The target was a bacterial acylphosphatase, a small enzyme that hydrolyses acyl phosphates. The site addressed by the nanobody binder spanned two helices and their adjoining loops.

Target sequence: MFARKSRDEVEGGGAAASDAAGGDTRRIHVRFVGQVQGVGFRWTSQRVAFDLGLTGWVRNEPDGSVSMELQGPSEAVATFFTRLLESYRRFPISYTIDSKEDIPPMPGETEFSVRF

Starting nanobody: QVQLQESGGGLVQAGGSLRLSCAASGSTFSPDIMGWYRQAPGKEREFVAAIFIGGTTIYRDSVKGRFTISRDNAKNTVYLQMNSLKPEDTAVYYCLAFNFGYSGDFEYWGQGTQVTVSS

Modelled complex:
């Protein structure tokens, strides 16, 4: 439910309003490790996902990592990671992706939520 | 609308210490992130350190162990304790405050304070 301000011409056309069902839909599970808790990571992820029309969820894990599932058009899923890094251009946090796996898409998902 | 005022810069011998302060005014809420950049003559501004509202800190590698960032949320003030200063730390140090926003991010810069480290 965060802001839909999108000045990112990089999208190329209305990704936030996309209803791209079909063979182009990709879902991934990702685990981030490093400086990812206490730095606004879940909020930033939600904003970027919303701007790109992606769905899924993000959660802090007890071990200090962040887990995420991310779904949408393959190009938007790929763009998500660049946009996330750009959000921290002024305050460069250090993290790596510990794992990244394709998983079956979830039909009917309409939001990107923060889980606790 | 937010104004940042740096203080504490000056001239110091190598190996010495300085403490920079930056107070944010013009707002009733604490910035999500406060931090410091620096710029030496003829160089681009570079990240030094930041502290998030929840207390998490990040540092440029070359200052880890020598610089300590802290904040007082009640005063909306960030501090940079700079120890074991080296001539290469000579720069104008800029305070930066950052808020995540619904319609976009907000960033505010101070006017800078000179730090000069003599050998």
């Amino acid at each position: 439910m965060f802001a839909r301000k999108s000045r990112d011409e990089v999208e190329g056309g209305g990704a936030a309003a996309s209803d791209a069902a079909g063979g182009d839909t990709r879902r991934i599970h990702v685990r981030f490790v490093g400086q990812v808790q206490g730095v606004g990571f879940r909020w930033t992820s939600q904003r970027v996902a919303f701007d790109l029309g992606l769905t899924g969820w993000v959660r802090n894990e007890p071990d200090g990592s962040v887990s995420m599932e991310l779904q949408g058009p393959s190009e938007a899923v790929a763009t998500f990671f660049t946009r996330l890094l750009e959000s921290y251009r002024r305050f460069p946090i250090s993290y790596t992706i510990d794992s990244k796996e394709d998983i079956p898409p979830m039909p009917g998902e309409t939001e990107f939520s923060v889980r606790f | 609308q937010v104004q940042l005022q740096e203080s504490g810069g000056g001239l110091v011998q190598a190996g010495g210490s300085l403490r920079l302060s930056c107070a944010a005014s013009g707002s009733t809420f604490s910035p999500d992130i406060m931090g410091w950049y620096r710029q030496a003559p003829g160089k681009e501004r570079e990240f030094v350190a930041a502290i998030f509202i929840g207390g998490t800190t990040i540092y440029r590698d070359s200052v880890k162990g020598r610089f300590t960032i802290s904040r007082d949320n009640a005063k909306n003030t960030v501090y940079l304790q700079m120890n074991s200063l080296k001539p290469e730390d000579t720069a104008v140090y800029y305070c930066l405050a950052f808020n995540f926003g619904y319609s976009g991010d907000f960033e505010y810069w101070g006017q800078g304070t000179q730090v000069t480290v003599s050998s």

All structures and outcomes here were computed, and none was measured. Residues are numbered sequentially along each chain, not by an antibody scheme.

In the starting model, binder Ile33, Phe47, Ala50, Ile58, Leu96 and Phe98 surrounded Phe91 in one target loop, while binder Tyr37, Glu107 and Trp109 held the neighbouring Arg90. In CDR2, Phe52 and Thr56 met a second target loop at Val39, and in CDR3, Asp105 paired with target Arg47.

The first mutant changed Ile33 to Met in CDR1, and predicted binding was reduced. Isoleucine had rested against target Phe91, whereas methionine gave no reliable pose. A longer, more flexible chain may have been hard to accommodate beside the ring.

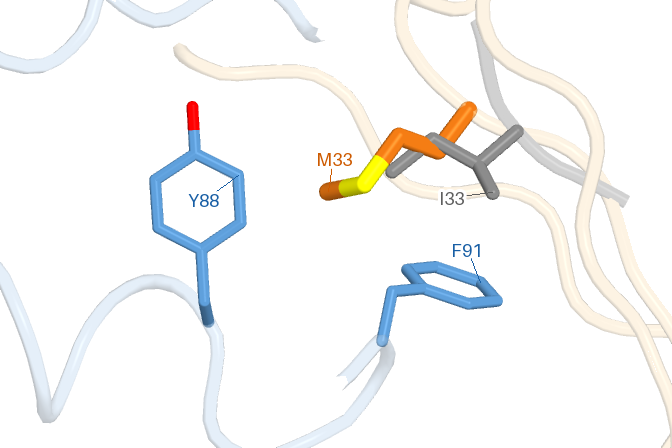
Ile33 to Met, with the old side chain in gray, the new one in orange, and target Tyr88 and Phe91 in blue. Each close-up shows one of several predicted models, with close polar atoms joined by dashes; the description keeps to bonds found in a majority of the models.

Phe98 to Gly, in CDR3, improved predicted binding and became the parent sequence. Position 98 gave up its contact with target Phe91, but the pose shifted and binder Phe100 settled against target Val39 and Gly40. Removing the side chain probably gave the loop room or freedom to rearrange.

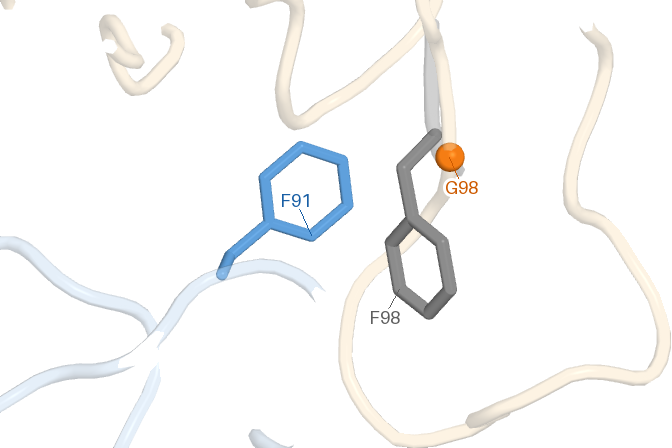
Phe98 to Gly, beside target Phe91.

Combining Ile33 to Val with Leu96 to Ala sharply reduced predicted binding. Both original side chains had touched target Phe91, and the mutant could not be placed with confidence. Trimming both may have left the ring poorly enclosed, though neither substitution could be blamed individually.

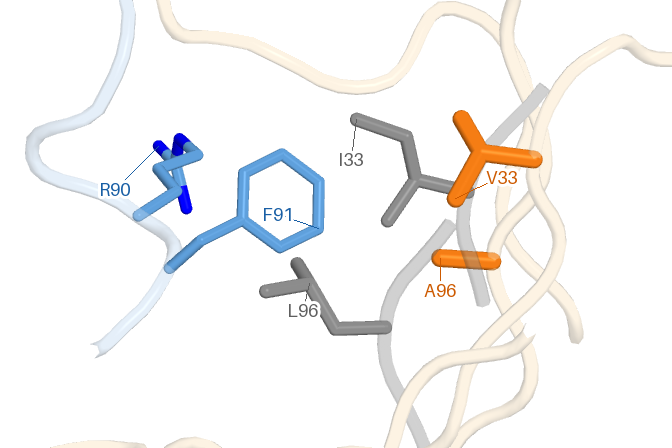
Ile33 to Val and Leu96 to Ala, with target Arg90 and Phe91.

Ile33 to Phe underperformed badly in silico. The isoleucine contact with target Phe91 gave way to an uncertain pose, suggesting that this position had no room for an aromatic ring.

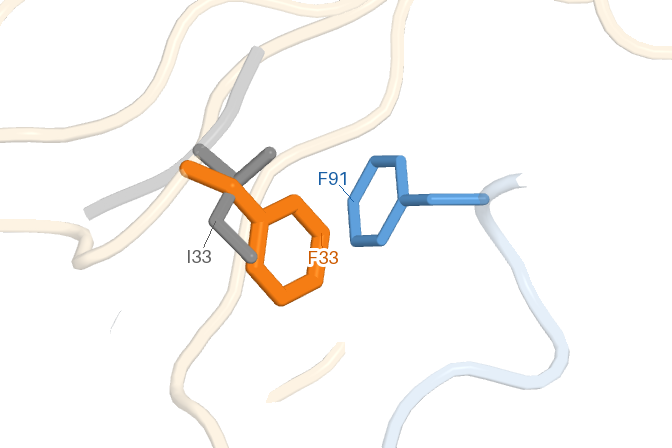
Ile33 to Phe, next to target Phe91.

With Phe106 to Trp in CDR3, predicted binding was essentially unchanged, and the substitution was not kept. Neither ring made lasting contact with the target, which probably explained the indifference.

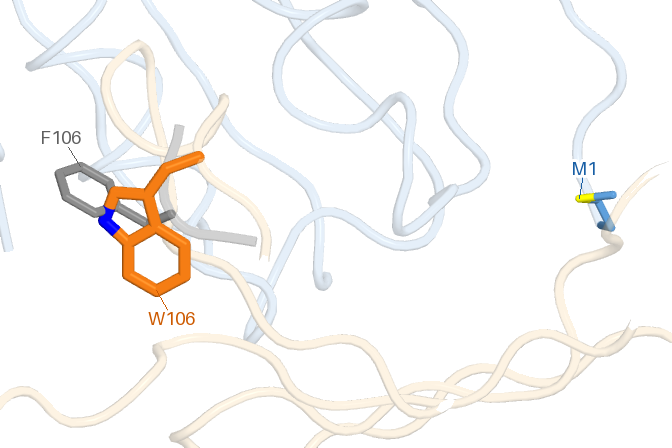
Phe106 to Trp, shown with target Met1.

The next mutant paired Gly35 to Ser with Phe52 to Trp, and predicted binding was greatly reduced. Binder Gly35 had only grazed target Phe91, while Phe52 had leaned on target Val39. No dependable pose emerged. Both substitutions added bulk, so either might have crowded the interface.

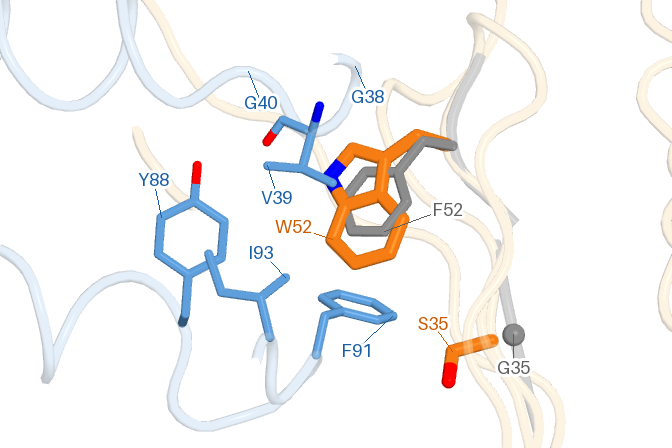
Gly35 to Ser and Phe52 to Trp, laid onto the parent pose, with target Val39, Tyr88, Phe91 and Ile93.

Thr56 to Ser, in CDR2, underperformed the parent sequence in silico. Serine preserved the hydrogen bond to the backbone of target Gly38, and the packing there, but lost contact with target Val39. Threonine apparently did two jobs, bonding through its hydroxyl and adding hydrophobic surface through its methyl group.

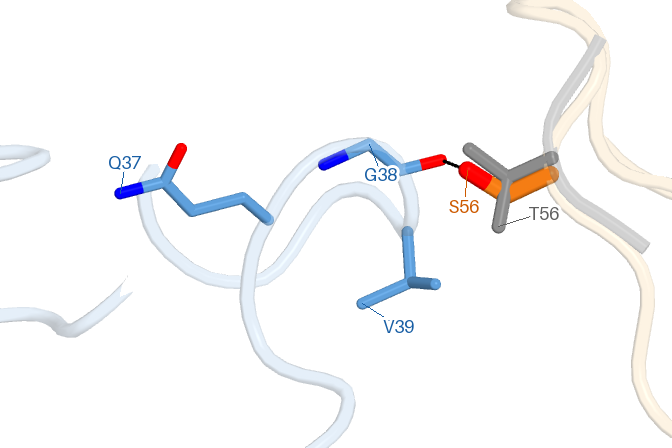
Thr56 to Ser, alongside target Gln37, Gly38 and Val39.

Changing Gly98 to Val strongly reduced predicted binding. Glycine had made no persistent target contact, yet with valine the model found no convincing placement. A beta-branched residue restricts the backbone and may have prevented the CDR3 conformation that glycine allowed.

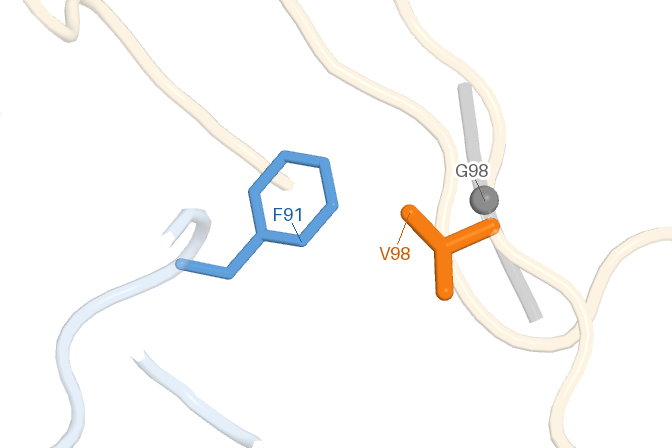
Gly98 to Val, with target Phe91.

Phe52 to Tyr underperformed by a wide margin in silico. The phenylalanine had lain against target Val39, and one added hydroxyl left the pose unresolved. That hydrophobic patch perhaps offered neither space nor a hydrogen-bonding partner for a polar tip.

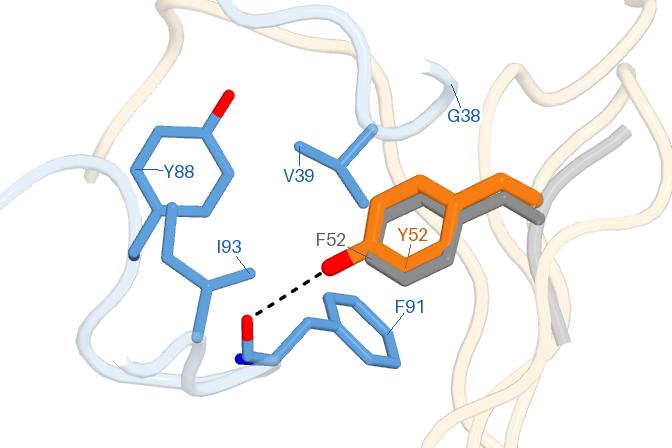
Phe52 to Tyr, among target Gly38, Val39, Tyr88, Phe91 and Ile93.

For Gly98 to Tyr, predicted binding was reduced. Unlike glycine, tyrosine reached target Phe91, and binder Asp105 regained its salt bridge with target Arg47. However, binder Phe100 left target Val39 and Gly40. An aromatic residue here seemed to restore the starting arrangement, whose contacts did not repay the loss.

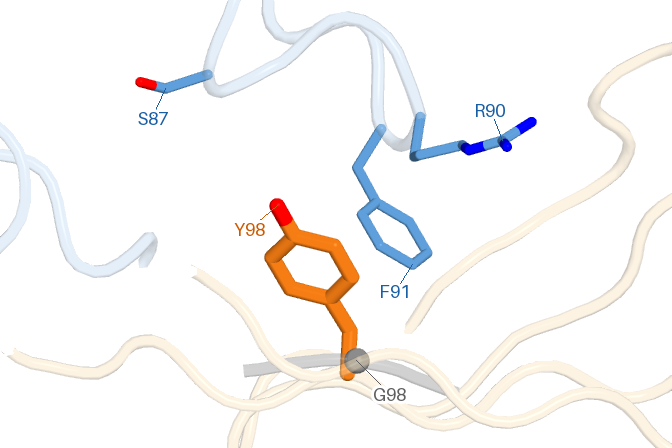
Gly98 to Tyr, with target Ser87, Arg90 and Phe91.

Together, Ile33 to Leu and Ser103 to Gln greatly reduced predicted binding. In the parent sequence, Ile33 had contacted target Phe91 and Ser103 had hydrogen-bonded to target Arg89. The mutant had no trustworthy pose, so its contacts could not show which substitution was responsible.

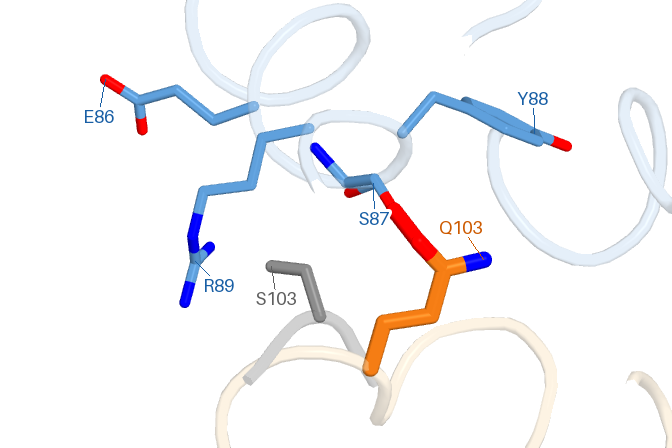
Ser103 to Gln, with target Glu86, Ser87, Tyr88 and Arg89.

A mutant carrying Met34 to Tyr and Ser103 to Phe outperformed the parent sequence in silico, and both substitutions were carried forward. Binder position 34 only brushed target Phe91 before and after. Position 103 exchanged its hydrogen bond to target Arg89 for packing against target Ser87. The broad ring may have helped, but the two effects were not separated.

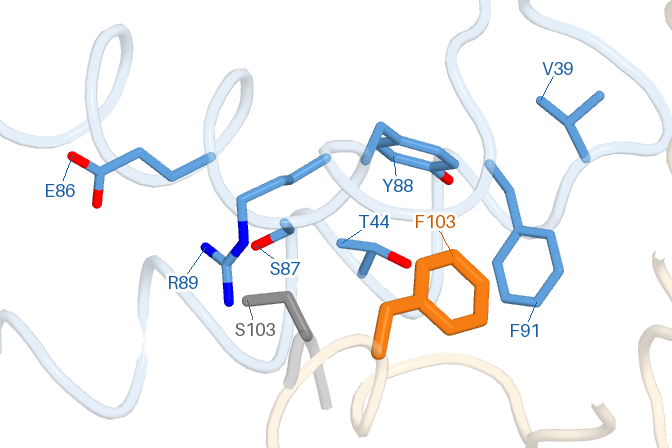
Ser103 to Phe, with target residues including Ser87, Arg89 and Phe91.

Phe100 to Ile with Gly101 to Asn reduced predicted binding. The phenylalanine had spread across target Val39, Gly40 and Trp43, whereas isoleucine met target Thr44 and Tyr88. Binder position 101 remained in only glancing contact with the helix. Losing the flat ring was a plausible cost, as was losing glycine's flexibility.

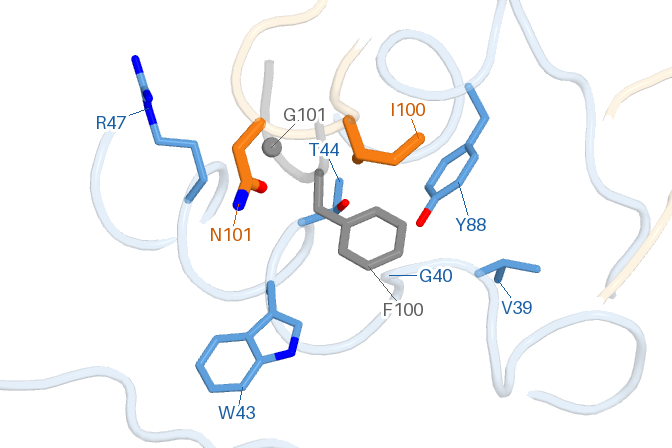
Phe100 to Ile and Gly101 to Asn, with target Val39, Gly40, Trp43, Thr44, Arg47 and Tyr88.

With Ile33 to Ala, predicted binding was improved, and this mutant became the parent sequence. Alanine still touched target Phe91, but the nanobody shifted. Binder Asp32 formed a salt bridge with target Arg47, and binder Phe52 reached target Tyr88 and Phe91. In exchange, binder Ile58 released target Phe91, and binder Phe100 released target Val39 and Gly40. The smaller side chain probably let the surfaces fit together more comfortably.

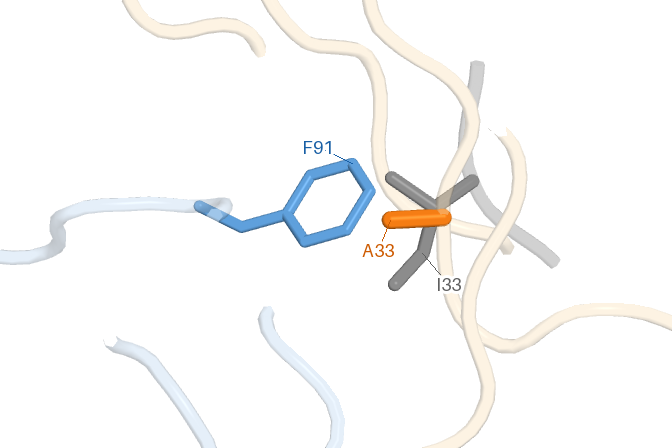
Ile33 to Ala, beside target Phe91.

Tyr102 to Asp, in CDR3, underperformed in silico. Tyrosine had both hydrogen-bonded to target Arg47 and lain against it, while aspartate held no stable contact despite its complementary charge. As the pose moved, binder Glu107 gained packing against target Arg90, but binder Asp32, Phe52 and Phe100 lost their respective contacts with target Arg47, Tyr88 and Ser87.

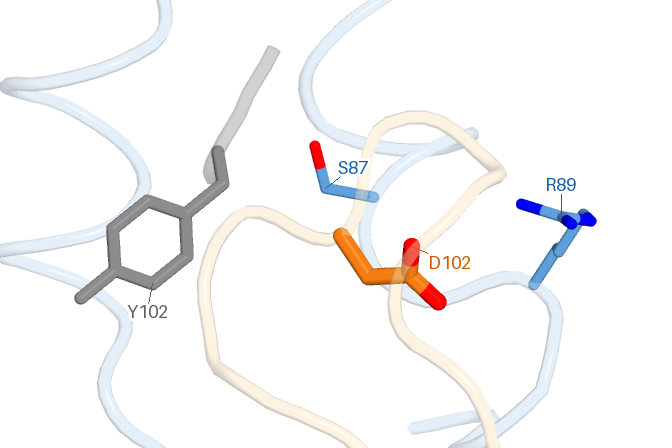
Tyr102 to Asp, with the old binder laid onto the new pose and target Ser87 and Arg89 drawn.

The substitution Gly35 to Arg severely reduced predicted binding. Glycine had sat just within reach of target Phe91, and arginine yielded no credible pose. A long, charged side chain probably could not fit at the edge of that hydrophobic pocket.

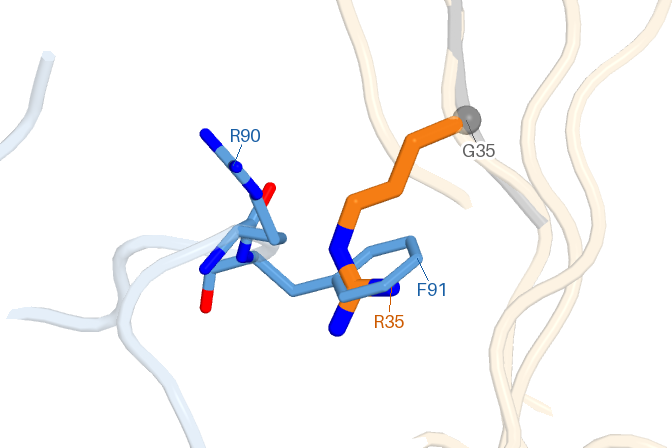
Gly35 to Arg, laid onto the parent pose, with target Arg90 and Phe91.

Tyr102 to Phe left predicted binding about the same, and tyrosine was retained. Phenylalanine lost the hydrogen bond to target Arg47 but still rested against it. Taken with the aspartate mutant, this suggested that the ring mattered more than the hydroxyl.

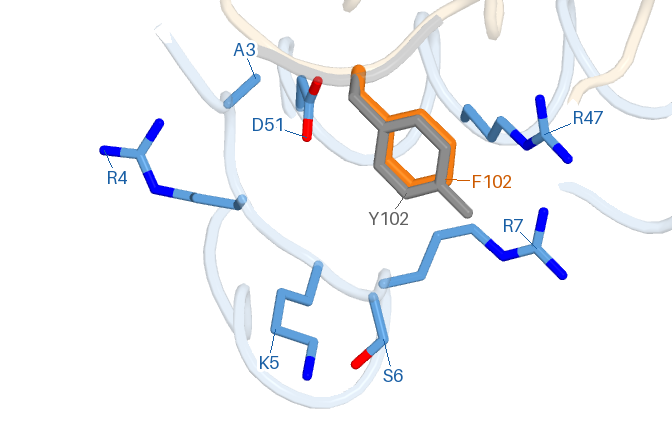
Tyr102 to Phe, with the old binder laid onto the new pose and target residues including Arg47 and Asp51.

In CDR2, Ala50 to Val together with Tyr59 to Leu underperformed in silico. Binder position 50 still touched target Phe91, and position 59 had no steady contact either way. The pose shifted, bringing binder Ile58 to target Gln35 and binder Phe100 back to target Val39 and Gly40. Binder Asp32 lost its salt bridge, and binder Phe52 lost target Tyr88 and Phe91. Valine's bulk may have displaced the nanobody, although an indirect effect of Leu59 remained possible.

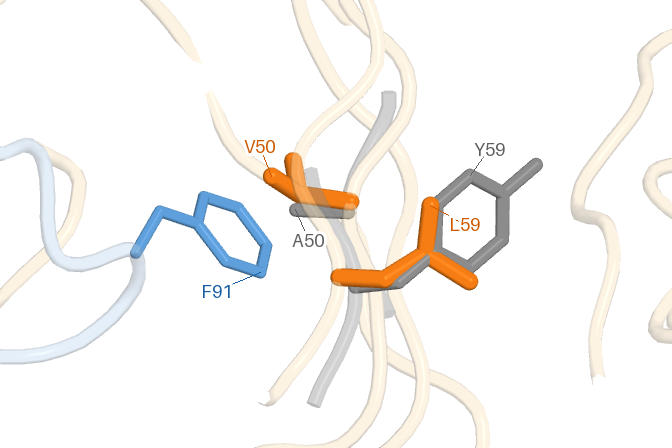
Ala50 to Val and Tyr59 to Leu, with target Phe91.

The best design overall carried Ile33 to Ala, Met34 to Tyr, Phe98 to Gly and Ser103 to Phe. It far outperformed the starting nanobody in silico, and its interface was predicted with confidence.

Final sequence: QVQLQESGGGLVQAGGSLRLSCAASGSTFSPDAYGWYRQAPGKEREFVAAIFIGGTTIYRDSVKGRFTISRDNAKNTVYLQMNSLKPEDTAVYYCLAGNFGYFGDFEYWGQGTQVTVSS

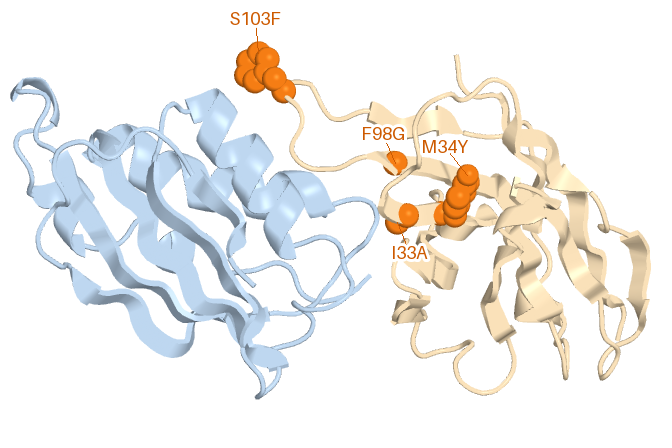
The whole final complex, with the target in pale blue, the binder in pale orange, and side chains that differ from the start as orange spheres.

The predictions favored a hydrophobic pocket around target Phe91, formed by small alanines at binder positions 33 and 50 and the larger Phe52, Leu96 and Phe100, with glycines retained at 35 and 98. Beside it, binder Tyr37 bonded to the backbone of target Arg90, binder Trp109 lay against that residue, and acidic binder Glu107 paired with target Arg89 and Arg90, though none of these three was varied. The target's Gly38 and Val39 suited threonine at binder position 56. Along the helix, target Arg47 was met by binder Asp32 and an aromatic ring at 102, while binder Phe103 ended up against target Asp51.

The predictions argued against bulk at binder position 33, arginine at 35, a hydroxyl on the ring at 52, branched or aromatic residues at 98, and trading the ring at 102 for a negative charge. Above all, they favored leaving room for target Phe91, even at the price of a direct contact.